Engineer: The site on this glutaredoxin, from an unclassified gammaproteobacterium, mixes exposed rings and aliphatic groups with charged side chains and bare backbone. How can an antibody Fv cover the greasy parts while satisfying the polar ones?

The target sequence is: MTVEVYTTKTCPYCFAAKDLLQKNKVTYKEYDVSFNPEMRRKLMNKTGLRTVPQVYINGKHVGGFTDLVNYFLANQ

The starting heavy and light variable domains are: VH: EVQLEESGGGLVTPGGSLRLSCAASGYTFTPAMLSWVRQTPEKRLEWVAFIYAYTDSTSYPDTVKGRFTISRDDAKNTLYLQMSSLQSEDTAMYYCTRTTPEMDMYWGRGTTLTVSS VL: QAVVTQESALTTSPGETVTLTCRSSTGAITEDHGVNWVQEKPDHLFTGLIGATSKRMAGVPVRFSGSLIGGKAALTITGAQTEDEAIYFCALWLGYSVVFGGGTKLTVL

Structure prediction before any mutation:
């Protein structure tokens, strides 16, 4: 399982997403987009969303924190 | 729509303890940050505790760390703040808040704590 | 530790546009700080207005808007109303913590 998370340094729900992944013993790659307007623009173009966190699982966009919670509930 | 109502405030002598409660209603299943924020007599707002619903991760500023404990009871839809070693500087109106993943912040009505001899 | 500064008081008139600002001692405020704006009315009634810098909460009048201007967070009231007389706080998110500004008392005369 390949998990990628796009975050910033100050986003509280980015911290919550990482806590949730760690509690479920899931290894993930973090992409810090703080102060990186080009990466933020690329993320917006890919997702249609301006917000972080944004999570990909096996290359598929899952969404933000709420979507990550729902992903784990659906795959129990 | 989220509705929050605090209770349990009162008058406490220095060194005393008190537990605040916050009843939550009107929410569907959604993850959230739950917190306590206080407004001092000088009208300053200060965060005093956070808890995340799914992970139970908690966070406190240094000013209350070790004295305050945030907790929740999902069966009762209730948030708690256990306070001990209370000092006069803890005198404030205490609010529970709920902040959604979309960063919408909902506030309760507040409950007053007075720490006085 | 970050200090968040707001105007202590502003006066406006019904129908005028007024802008309240919020500044951080640690540098420019960005979208990453997820700024909230909160209104306090008598008797200690707090209502969220804006989250994530610019997102208006449901039920908040459209005359309230949030933005970033010159490294500050801004709350703009376009066409102020007498009921907008209140104290307004901004809040900056710093991970698992939040820092509130000192509040701006808005008077509408």
């Amino acid at each position: 399982m390949t998990v990628e998370v796009y975050t910033t340094k100050t986003c509280p729900y980015c911290f919550a997403a990482k806590d949730l992944l760690q509690k479920n013993k899931v290894t993930y790659k973090e992409y810090d987009v703080s102060f990186n307007p080009e990466m933020r623009r690329k993320l917006m173009n890919k997702t249609g969303l301006r917000t972080v966190p944004q999570v990909y699982i096996n290359g598929k966009h899952v969404g933000g924190f709420t979507d990550l919670v729902n992903y784990f509930l659906a795959n129990q | 729509e989220v509705q929050l109502e605090e209770s349990g405030g009162g008058l406490v002598t220095p060194g005393g303890s008190l537990r605040l409660s916050c009843a939550a209603s009107g929410y569907t299943f959604t993850p959230a940050m739950l917190s306590w924020v206080r407004q001092t007599p000088e009208k300053r707002l200060e965060w005093v505790a956070f808890i995340y619903a799914y992970t139970d991760s908690t966070s406190y500023p240094d000013t209350v760390k070790g004295r305050f404990t945030i907790s929740r009871d999902d069966a009762k839809n209730t948030l708690y703040l256990q306070m001990s070693s209370l000092q006069s500087e803890d005198t404030a109106m205490y609010y529970c808040t709920r902040t959604t993943p979309e960063m919408d912040m909902y506030w309760g009505r507040g409950t007053t704590l007075t720490v006085s001899s | 530790q970050a200090v968040v500064t707001q105007e202590s008081a502003l006066t406006t008139s019904p129908g005028e546009t007024v802008t309240l600002t919020c500044r951080s001692s640690t540098g420019a405020i960005t979208e990453d700080h997820g700024v909230n704006w909160v209104q306090e009315k008598p008797d200690h009634l707090f209502t969220g207005l804006i989250g994530a810098t610019s997102k208006r909460m449901a039920g908040v009048p459209v005359r309230f808007s949030g933005s970033l201007i010159g490294g500050k967070a801004a709350l703009t009231i376009t066409g102020a109303q007498t009921e907008d007389e209140a104290i307004y706080f901004c809040a900056l998110w710093l991970g698992y913590s939040v820092v509130f500004g000192g509040g701006t008392k808005l008077t509408v005369l």

Analyst: We can compare each variant with its parent, the best design so far. The structures and all changes in binding are predictions, not measurements. Numbering runs sequentially along each chain, without an antibody scheme. Binder residues are marked heavy or light, and the rest belong to the target.

Engineer: What does heavy p.Thr100Leu + p.Pro101Tyr do in CDR-H3?

Analyst: It is predicted to be very harmful. In the parent, heavy Pro101 rests against Tyr13 and heavy Thr100 grazes it. The variant has no reliable pose, so its contacts cannot be read. Added bulk or the loss of proline's rigidity may disturb the loop.

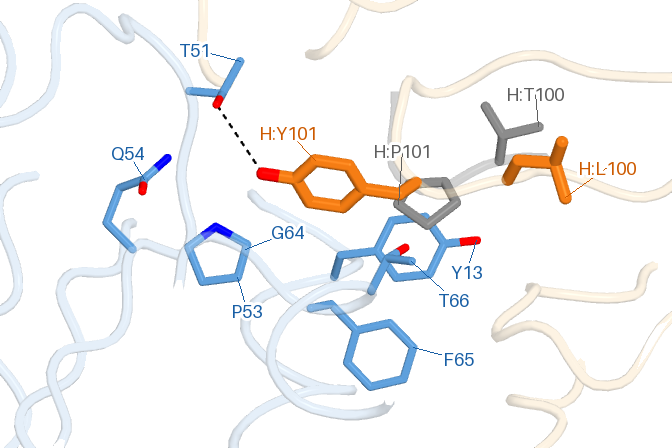
Heavy p.Thr100Leu + p.Pro101Tyr near target Tyr13, Phe65 and Thr66, with old side chains gray, new ones orange and target residues blue. The close-ups each come from a single predicted structure, whose polar contacts are dashed; the discussion ignores those that don't recur across predictions.

Engineer: And light p.Tyr96Arg, in CDR-L3?

Analyst: That gives a better predicted binder and becomes the parent. The tyrosine lay against Phe15 and hydrogen-bonded to its backbone and to Asp19. Arginine keeps the Phe15 packing and forms a salt bridge with Asp19, while light Thr30 gains contact with Phe35. A long side chain with a positive tip probably suits a ring beside an acid.

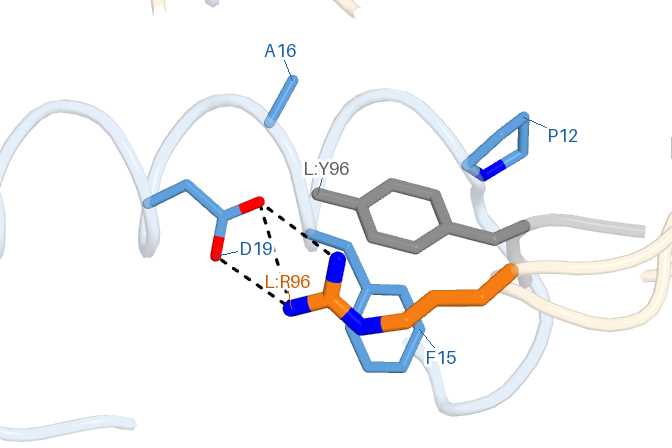
Light p.Tyr96Arg with target Phe15 and Asp19.

Engineer: How about heavy p.Thr100Ser + light p.Leu94Thr?

Analyst: The pair is predicted to be harmless, with no gain, so the parent stays. Before and after, heavy 100 only brushes Tyr13, and light 94 only brushes Lys9 and Thr10. Smaller side chains seem to lose little at such marginal contacts.

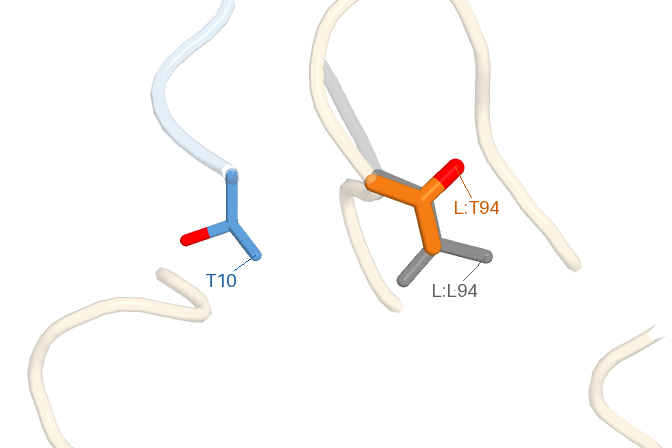
Light p.Leu94Thr beside target Thr10.

Engineer: Does heavy p.Ser57Tyr, in CDR-H2, change anything?

Analyst: Predicted binding is about the same, and it is not kept. Serine touches and hydrogen-bonds to Asp19, whereas tyrosine only packs there. Heavy Pro31 gains contact with Thr66, and the backbone hydrogen bond to Lys23 passes from heavy Thr55 to heavy Tyr54. The serine's bond appears dispensable.

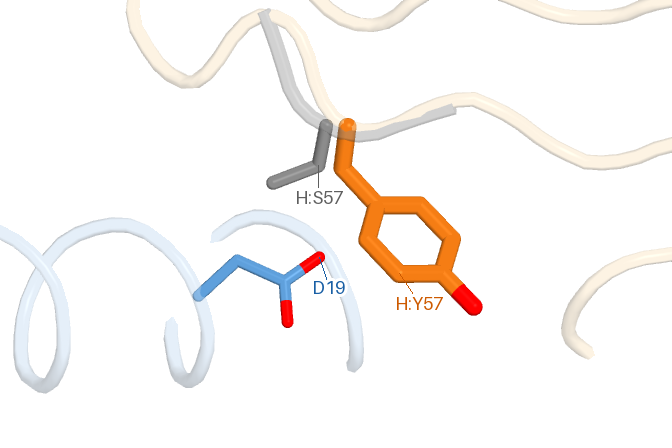
Heavy p.Ser57Tyr beside target Asp19.

Engineer: In the same loop, what about heavy p.Tyr52Ile + p.Tyr54Lys?

Analyst: Together they are predicted to be neutral, and the parent stands. Heavy Tyr52 hydrogen-bonds to the Pro12 backbone and packs against Pro12 and Ala16; isoleucine keeps only Ala16 but reaches Phe65. At heavy 54, lysine retains Val69 and lets go of Leu73. Heavy Pro31 picks up Thr66 and heavy Thr55 picks up Phe65, so new packing may offset the losses.

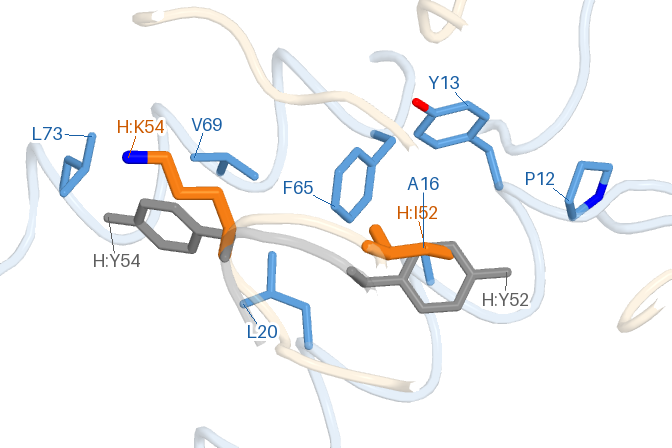
Heavy p.Tyr52Ile + p.Tyr54Lys with target Pro12, Ala16, Phe65, Val69 and Leu73.

Engineer: What comes of heavy p.Ser57Arg + p.Thr100Ser?

Analyst: It is neither a better nor a poorer predicted binder, and is set aside. Arginine replaces the serine's hydrogen bond to Asp19 with a salt bridge, while heavy 100 still just grazes Tyr13. Asp19 already pairs with light Arg96, so another positive partner may have little to add.

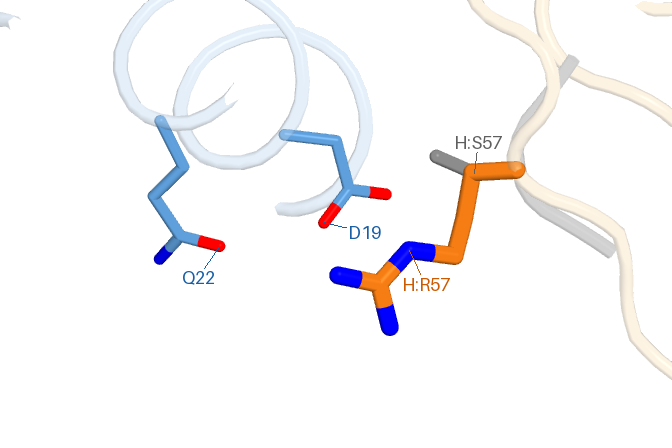
Heavy p.Ser57Arg near target Asp19 and Gln22.

Engineer: And heavy p.Met103Trp + light p.Arg96Met?

Analyst: This is a much poorer predicted binder. Heavy Met103 in CDR-H3 covers Pro12 and Tyr13, but the stiffer tryptophan touches only Pro12. At light 96, methionine keeps Phe15 and has no charge to offer Asp19. Either loss could matter, and this variant cannot separate them.

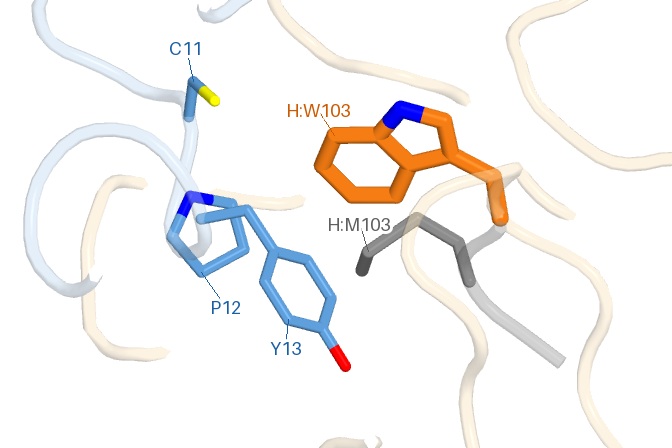
Heavy p.Met103Trp with target Cys11, Pro12 and Tyr13.

Engineer: How does light p.Thr30Phe + p.Leu94Phe fare?

Analyst: It is predicted to be harmless but no improvement, so neither mutation is kept. Light 30 in CDR-L1 meets Phe35 as either residue, and light 94 remains at the fringe of Lys9 and Thr10. Heavy Tyr52 adds contact with Tyr13, but the new rings themselves find no new partners.

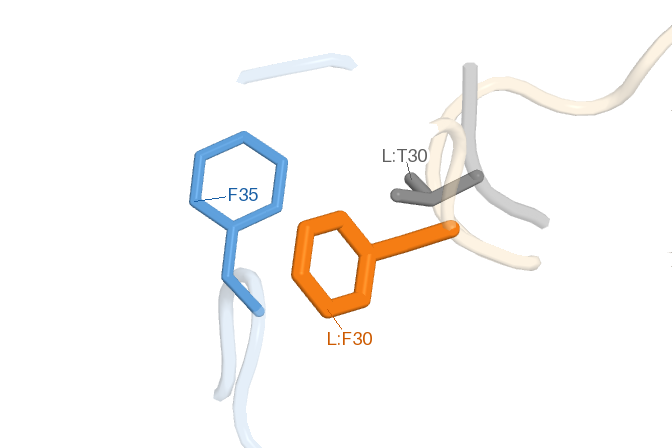
Light p.Thr30Phe beside target Phe35.

Engineer: What about heavy p.Tyr54Leu + light p.Gly95Ser?

Analyst: The combination is predicted to be strongly harmful. Heavy Leu54 holds Val69 but loses Leu73. Light Ser95 keeps the glycine's backbone-to-backbone hydrogen bond with Thr10 and now presses against that residue. Heavy Tyr52 gains Phe15, while light Arg96 loses its salt bridge to Asp19. Since the lysine variant gave up Leu73 without a net cost, I suspect the serine displaces CDR-L3, though it is not tested alone.

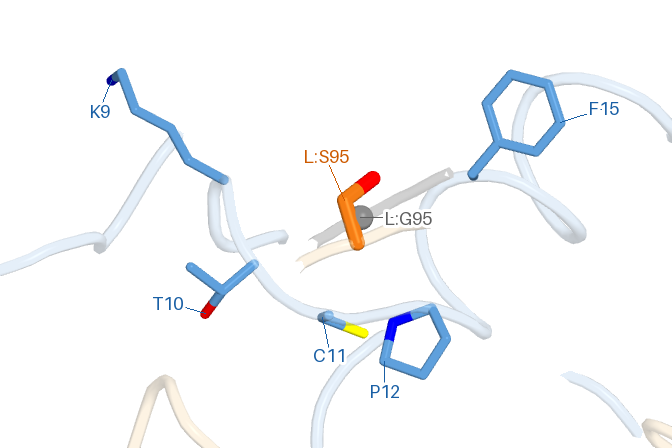
Light p.Gly95Ser with target Lys9, Thr10 and Phe15.

Engineer: And light p.Leu94Asn by itself?

Analyst: Predicted binding is essentially unchanged, and the parent stays. Like leucine, asparagine hardly reaches Lys9 and Thr10. With threonine and phenylalanine also tolerated, this position seems largely indifferent to size and polarity.

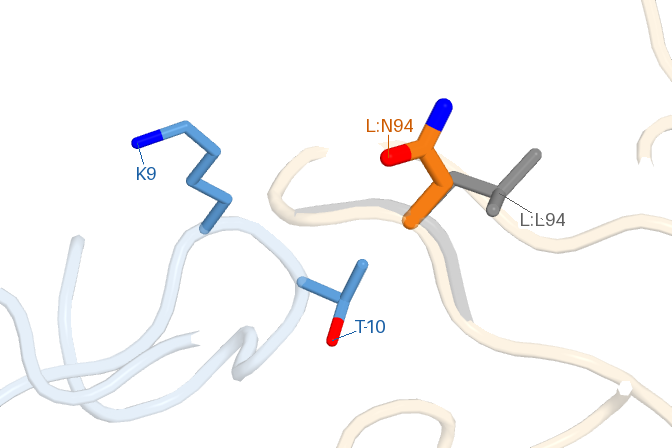
Light p.Leu94Asn near target Lys9 and Thr10.

Engineer: What does heavy p.Thr28Leu + p.Thr99Val do?

Analyst: It is predicted to be neutral and is not carried forward. Heavy 28 in CDR-H1 has no persistent target contact either way. Heavy 99 in CDR-H3 hydrogen-bonds to Tyr13 through its backbone, which the similarly shaped valine does too.

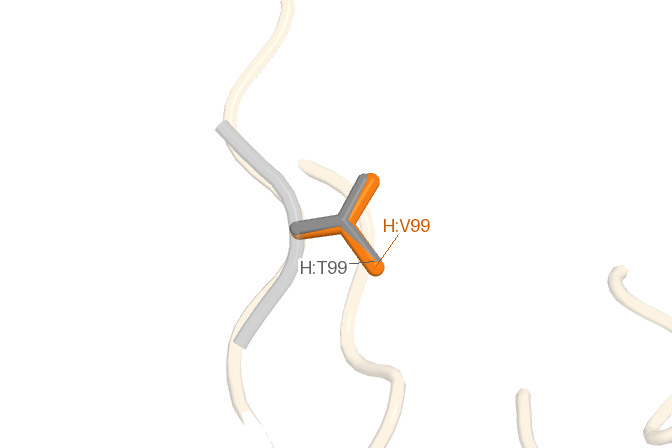
Heavy p.Thr99Val, with no target residue close enough to be drawn.

Engineer: How about heavy p.Ala53Glu + light p.Gly34Phe?

Analyst: This pair is predicted to be helpful and makes the new parent. Light Gly34 in CDR-L1 had no stable contact, whereas phenylalanine lies against Cys11 and Pro12. Heavy 53 in CDR-H2 stays out of steady contact. Heavy Tyr52 gains Tyr13, while heavy Pro31 leaves Phe65 and light Thr30 leaves Phe35. The ring covering nonpolar surface is the likelier cause, but an indirect contribution from the glutamate remains possible.

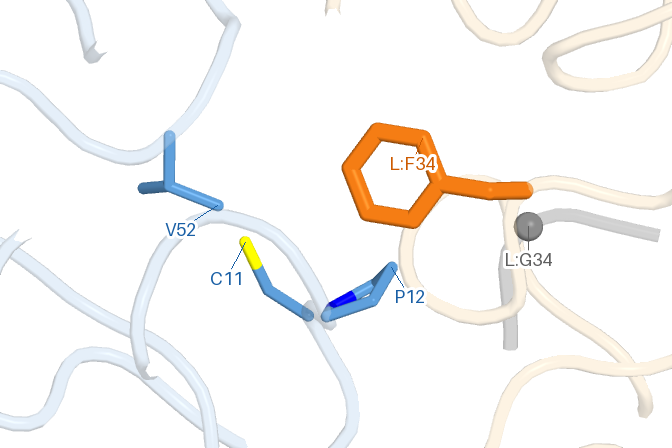
Light p.Gly34Phe with target Cys11, Pro12 and Val52.

Engineer: And heavy p.Met33Gln + light p.His33Asn, in CDR-H1 and CDR-L1?

Analyst: The result is a better predicted binder, and both mutations are carried forward. Heavy Gln33 keeps the backbone hydrogen bond to Tyr13 but gives up methionine's packing on Pro12 and Tyr13. Light 33 just skims Thr10 as either residue, and heavy Thr55 gains Phe65. These contacts do not readily explain the improvement or show which mutation supplies it.

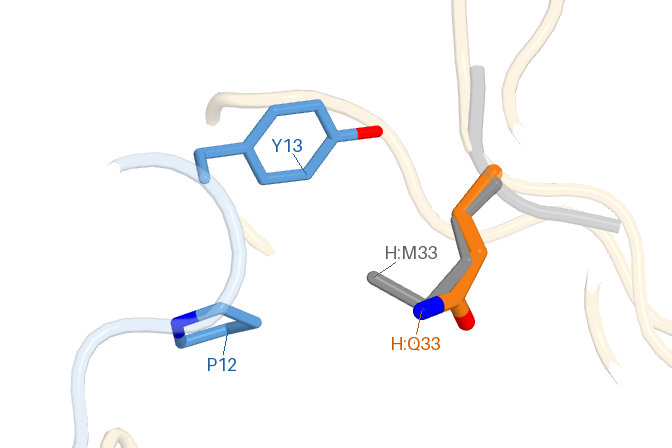
Heavy p.Met33Gln near target Pro12 and Tyr13.

Engineer: What happens with heavy p.Tyr52Phe + p.Glu102Asn?

Analyst: It is predicted to be harmful. Phenylalanine packs against Tyr13 and Ala16 as tyrosine does, but lacks the hydroxyl that bonds to the Pro12 backbone. In CDR-H3, asparagine loses the glutamate's faint contact with Thr66. The hydrogen bond looks the greater loss, though this pair alone cannot establish that.

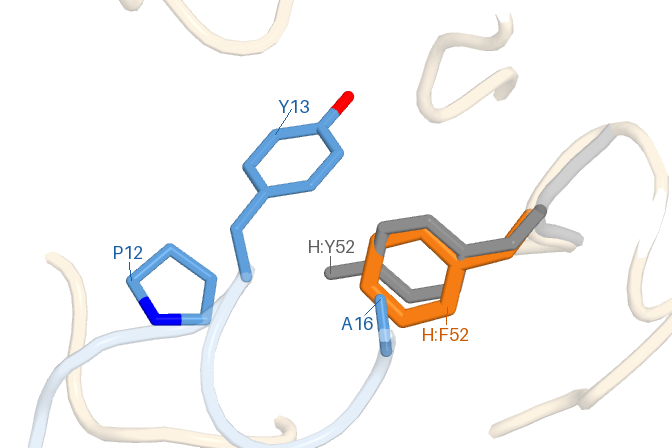
Heavy p.Tyr52Phe with target Pro12, Tyr13 and Ala16.

Engineer: And heavy p.Gln33Leu + light p.Asp32Thr?

Analyst: That is a poorer predicted binder. Heavy Leu33 keeps the backbone bond to Tyr13 and adds packing there. Light Thr32 in CDR-L1 retains the Thr8 contact and its backbone bond to Thr10, and it packs against Ser34 and Arg40, but the aspartate's salt bridge to Arg40 is gone. Light Phe34 gains Val52, and heavy Thr55 loses Phe65. The missing charge pair may be responsible, as may the return to a nonpolar residue at heavy 33.

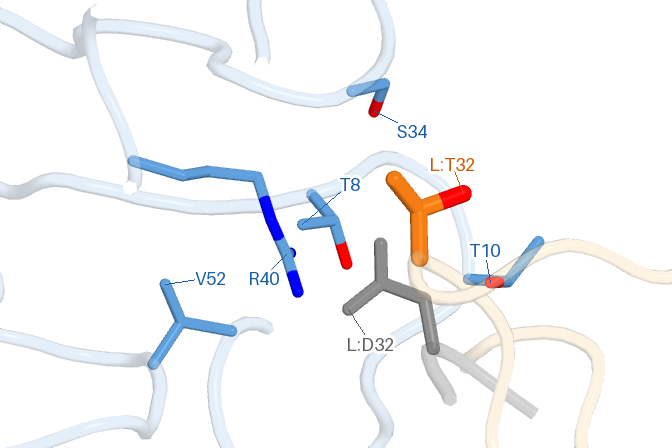
Light p.Asp32Thr with target Thr8, Thr10, Ser34 and Arg40.

Engineer: How does heavy p.Thr55Ile do in CDR-H2?

Analyst: It is predicted to be harmless, without displacing the parent. Both residues lie against Leu20 and Phe65. Isoleucine adds Ala16, but the backbone hydrogen bond to Lys23 disappears, and the changes may roughly cancel.

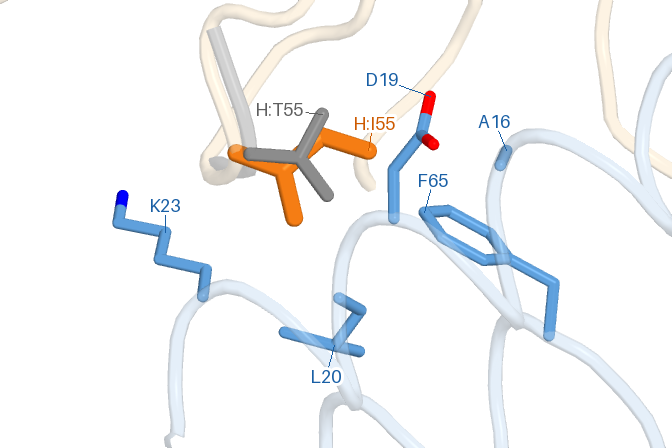
Heavy p.Thr55Ile with target Ala16, Leu20, Lys23 and Phe65.

Engineer: What about heavy p.Tyr52Phe alone?

Analyst: On its own it is predicted to be harmful. The ring still meets Tyr13 and Ala16, but the bond to the Pro12 backbone is lost, which points to the hydroxyl as useful in this parent. The isoleucine variant lost that bond without a net penalty, but it had an earlier parent, an accompanying mutation and new Phe65 packing that may have compensated.

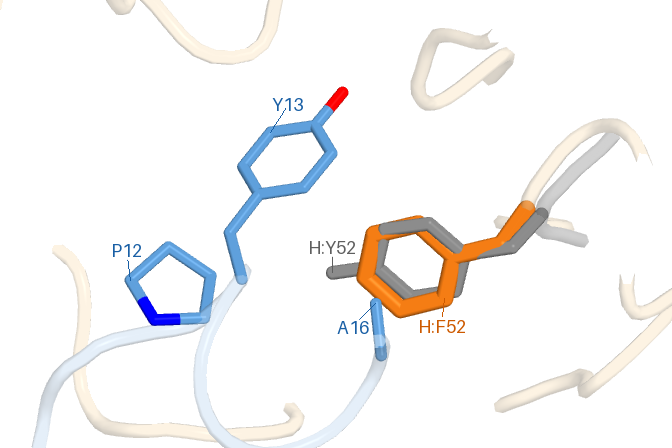
Heavy p.Tyr52Phe beside target Pro12, Tyr13 and Ala16.

Engineer: And light p.Phe34Trp?

Analyst: It is an equally good predicted binder, near enough, so phenylalanine stays. Tryptophan keeps Cys11 and Pro12 and extends to Thr51 and Val52. There is apparently room for the larger ring, but little reward for its reach.

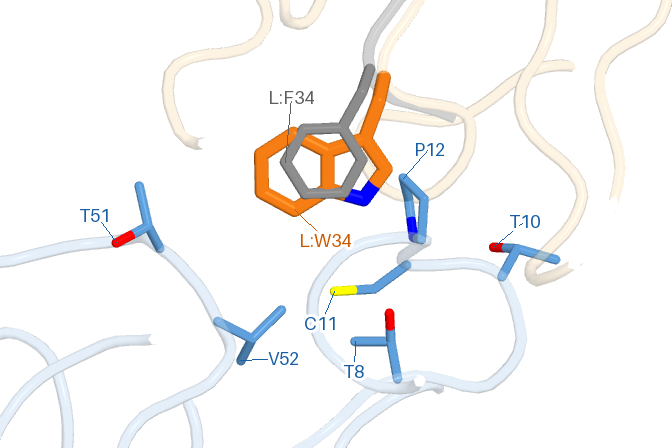
Light p.Phe34Trp with target Cys11, Pro12, Thr51 and Val52.

Engineer: Which design comes out best overall?

Analyst: The one carrying heavy p.Met33Gln + p.Ala53Glu and light p.His33Asn + p.Gly34Phe + p.Tyr96Arg. It is a far better predicted binder than the start, with a confidently modelled interface.

Its sequences are: VH: EVQLEESGGGLVTPGGSLRLSCAASGYTFTPAQLSWVRQTPEKRLEWVAFIYEYTDSTSYPDTVKGRFTISRDDAKNTLYLQMSSLQSEDTAMYYCTRTTPEMDMYWGRGTTLTVSS VL: QAVVTQESALTTSPGETVTLTCRSSTGAITEDNFVNWVQEKPDHLFTGLIGATSKRMAGVPVRFSGSLIGGKAALTITGAQTEDEAIYFCALWLGRSVVFGGGTKLTVL

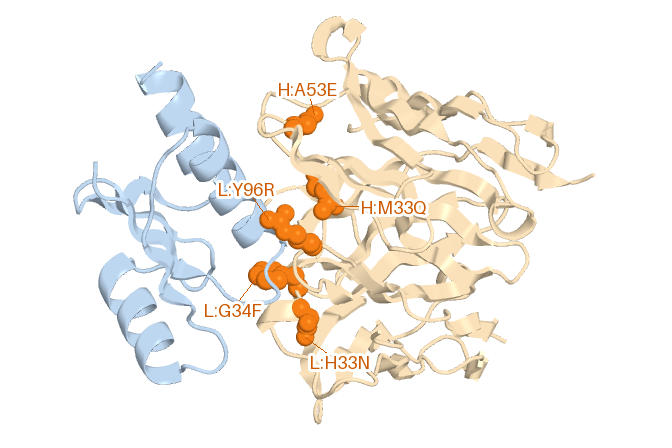
The whole final complex, with the target pale blue, the binder pale orange and side chains that differ from the start as orange spheres.

Engineer: So what does this target want from a binder?

Analyst: The predictions favor nonpolar cover over Cys11, Pro12 and Tyr13, supplied by an aromatic ring at light 34 along with light Trp93, heavy Pro101 and heavy Met103. Heavy Tyr52 adds both a ring and a hydroxyl for the Pro12 backbone. Heavy 33 and 99 bond to Tyr13 through their backbones, and the favored design has polar glutamine at heavy 33.

Around that core, they favor complementary charges: light Arg96 lying along Phe15 to reach Asp19, and light Asp32 facing Arg40. Heavy Asp56 also pairs with Lys23, though it is never varied. Heavy Tyr54 and Thr55 cover the helical patch of Leu20, Phe65, Val69 and Leu73, with some tolerance for substitution.

They argue against removing just the heavy Tyr52 hydroxyl. On evidence from paired mutations only, they also argue against neutralizing light 32 or 96, adding a side chain at light Gly95, or enlarging heavy 100, 101 and 103. Extra bulk at light 30 or 94, or another positive charge for Asp19 at heavy 57, brings no predicted gain.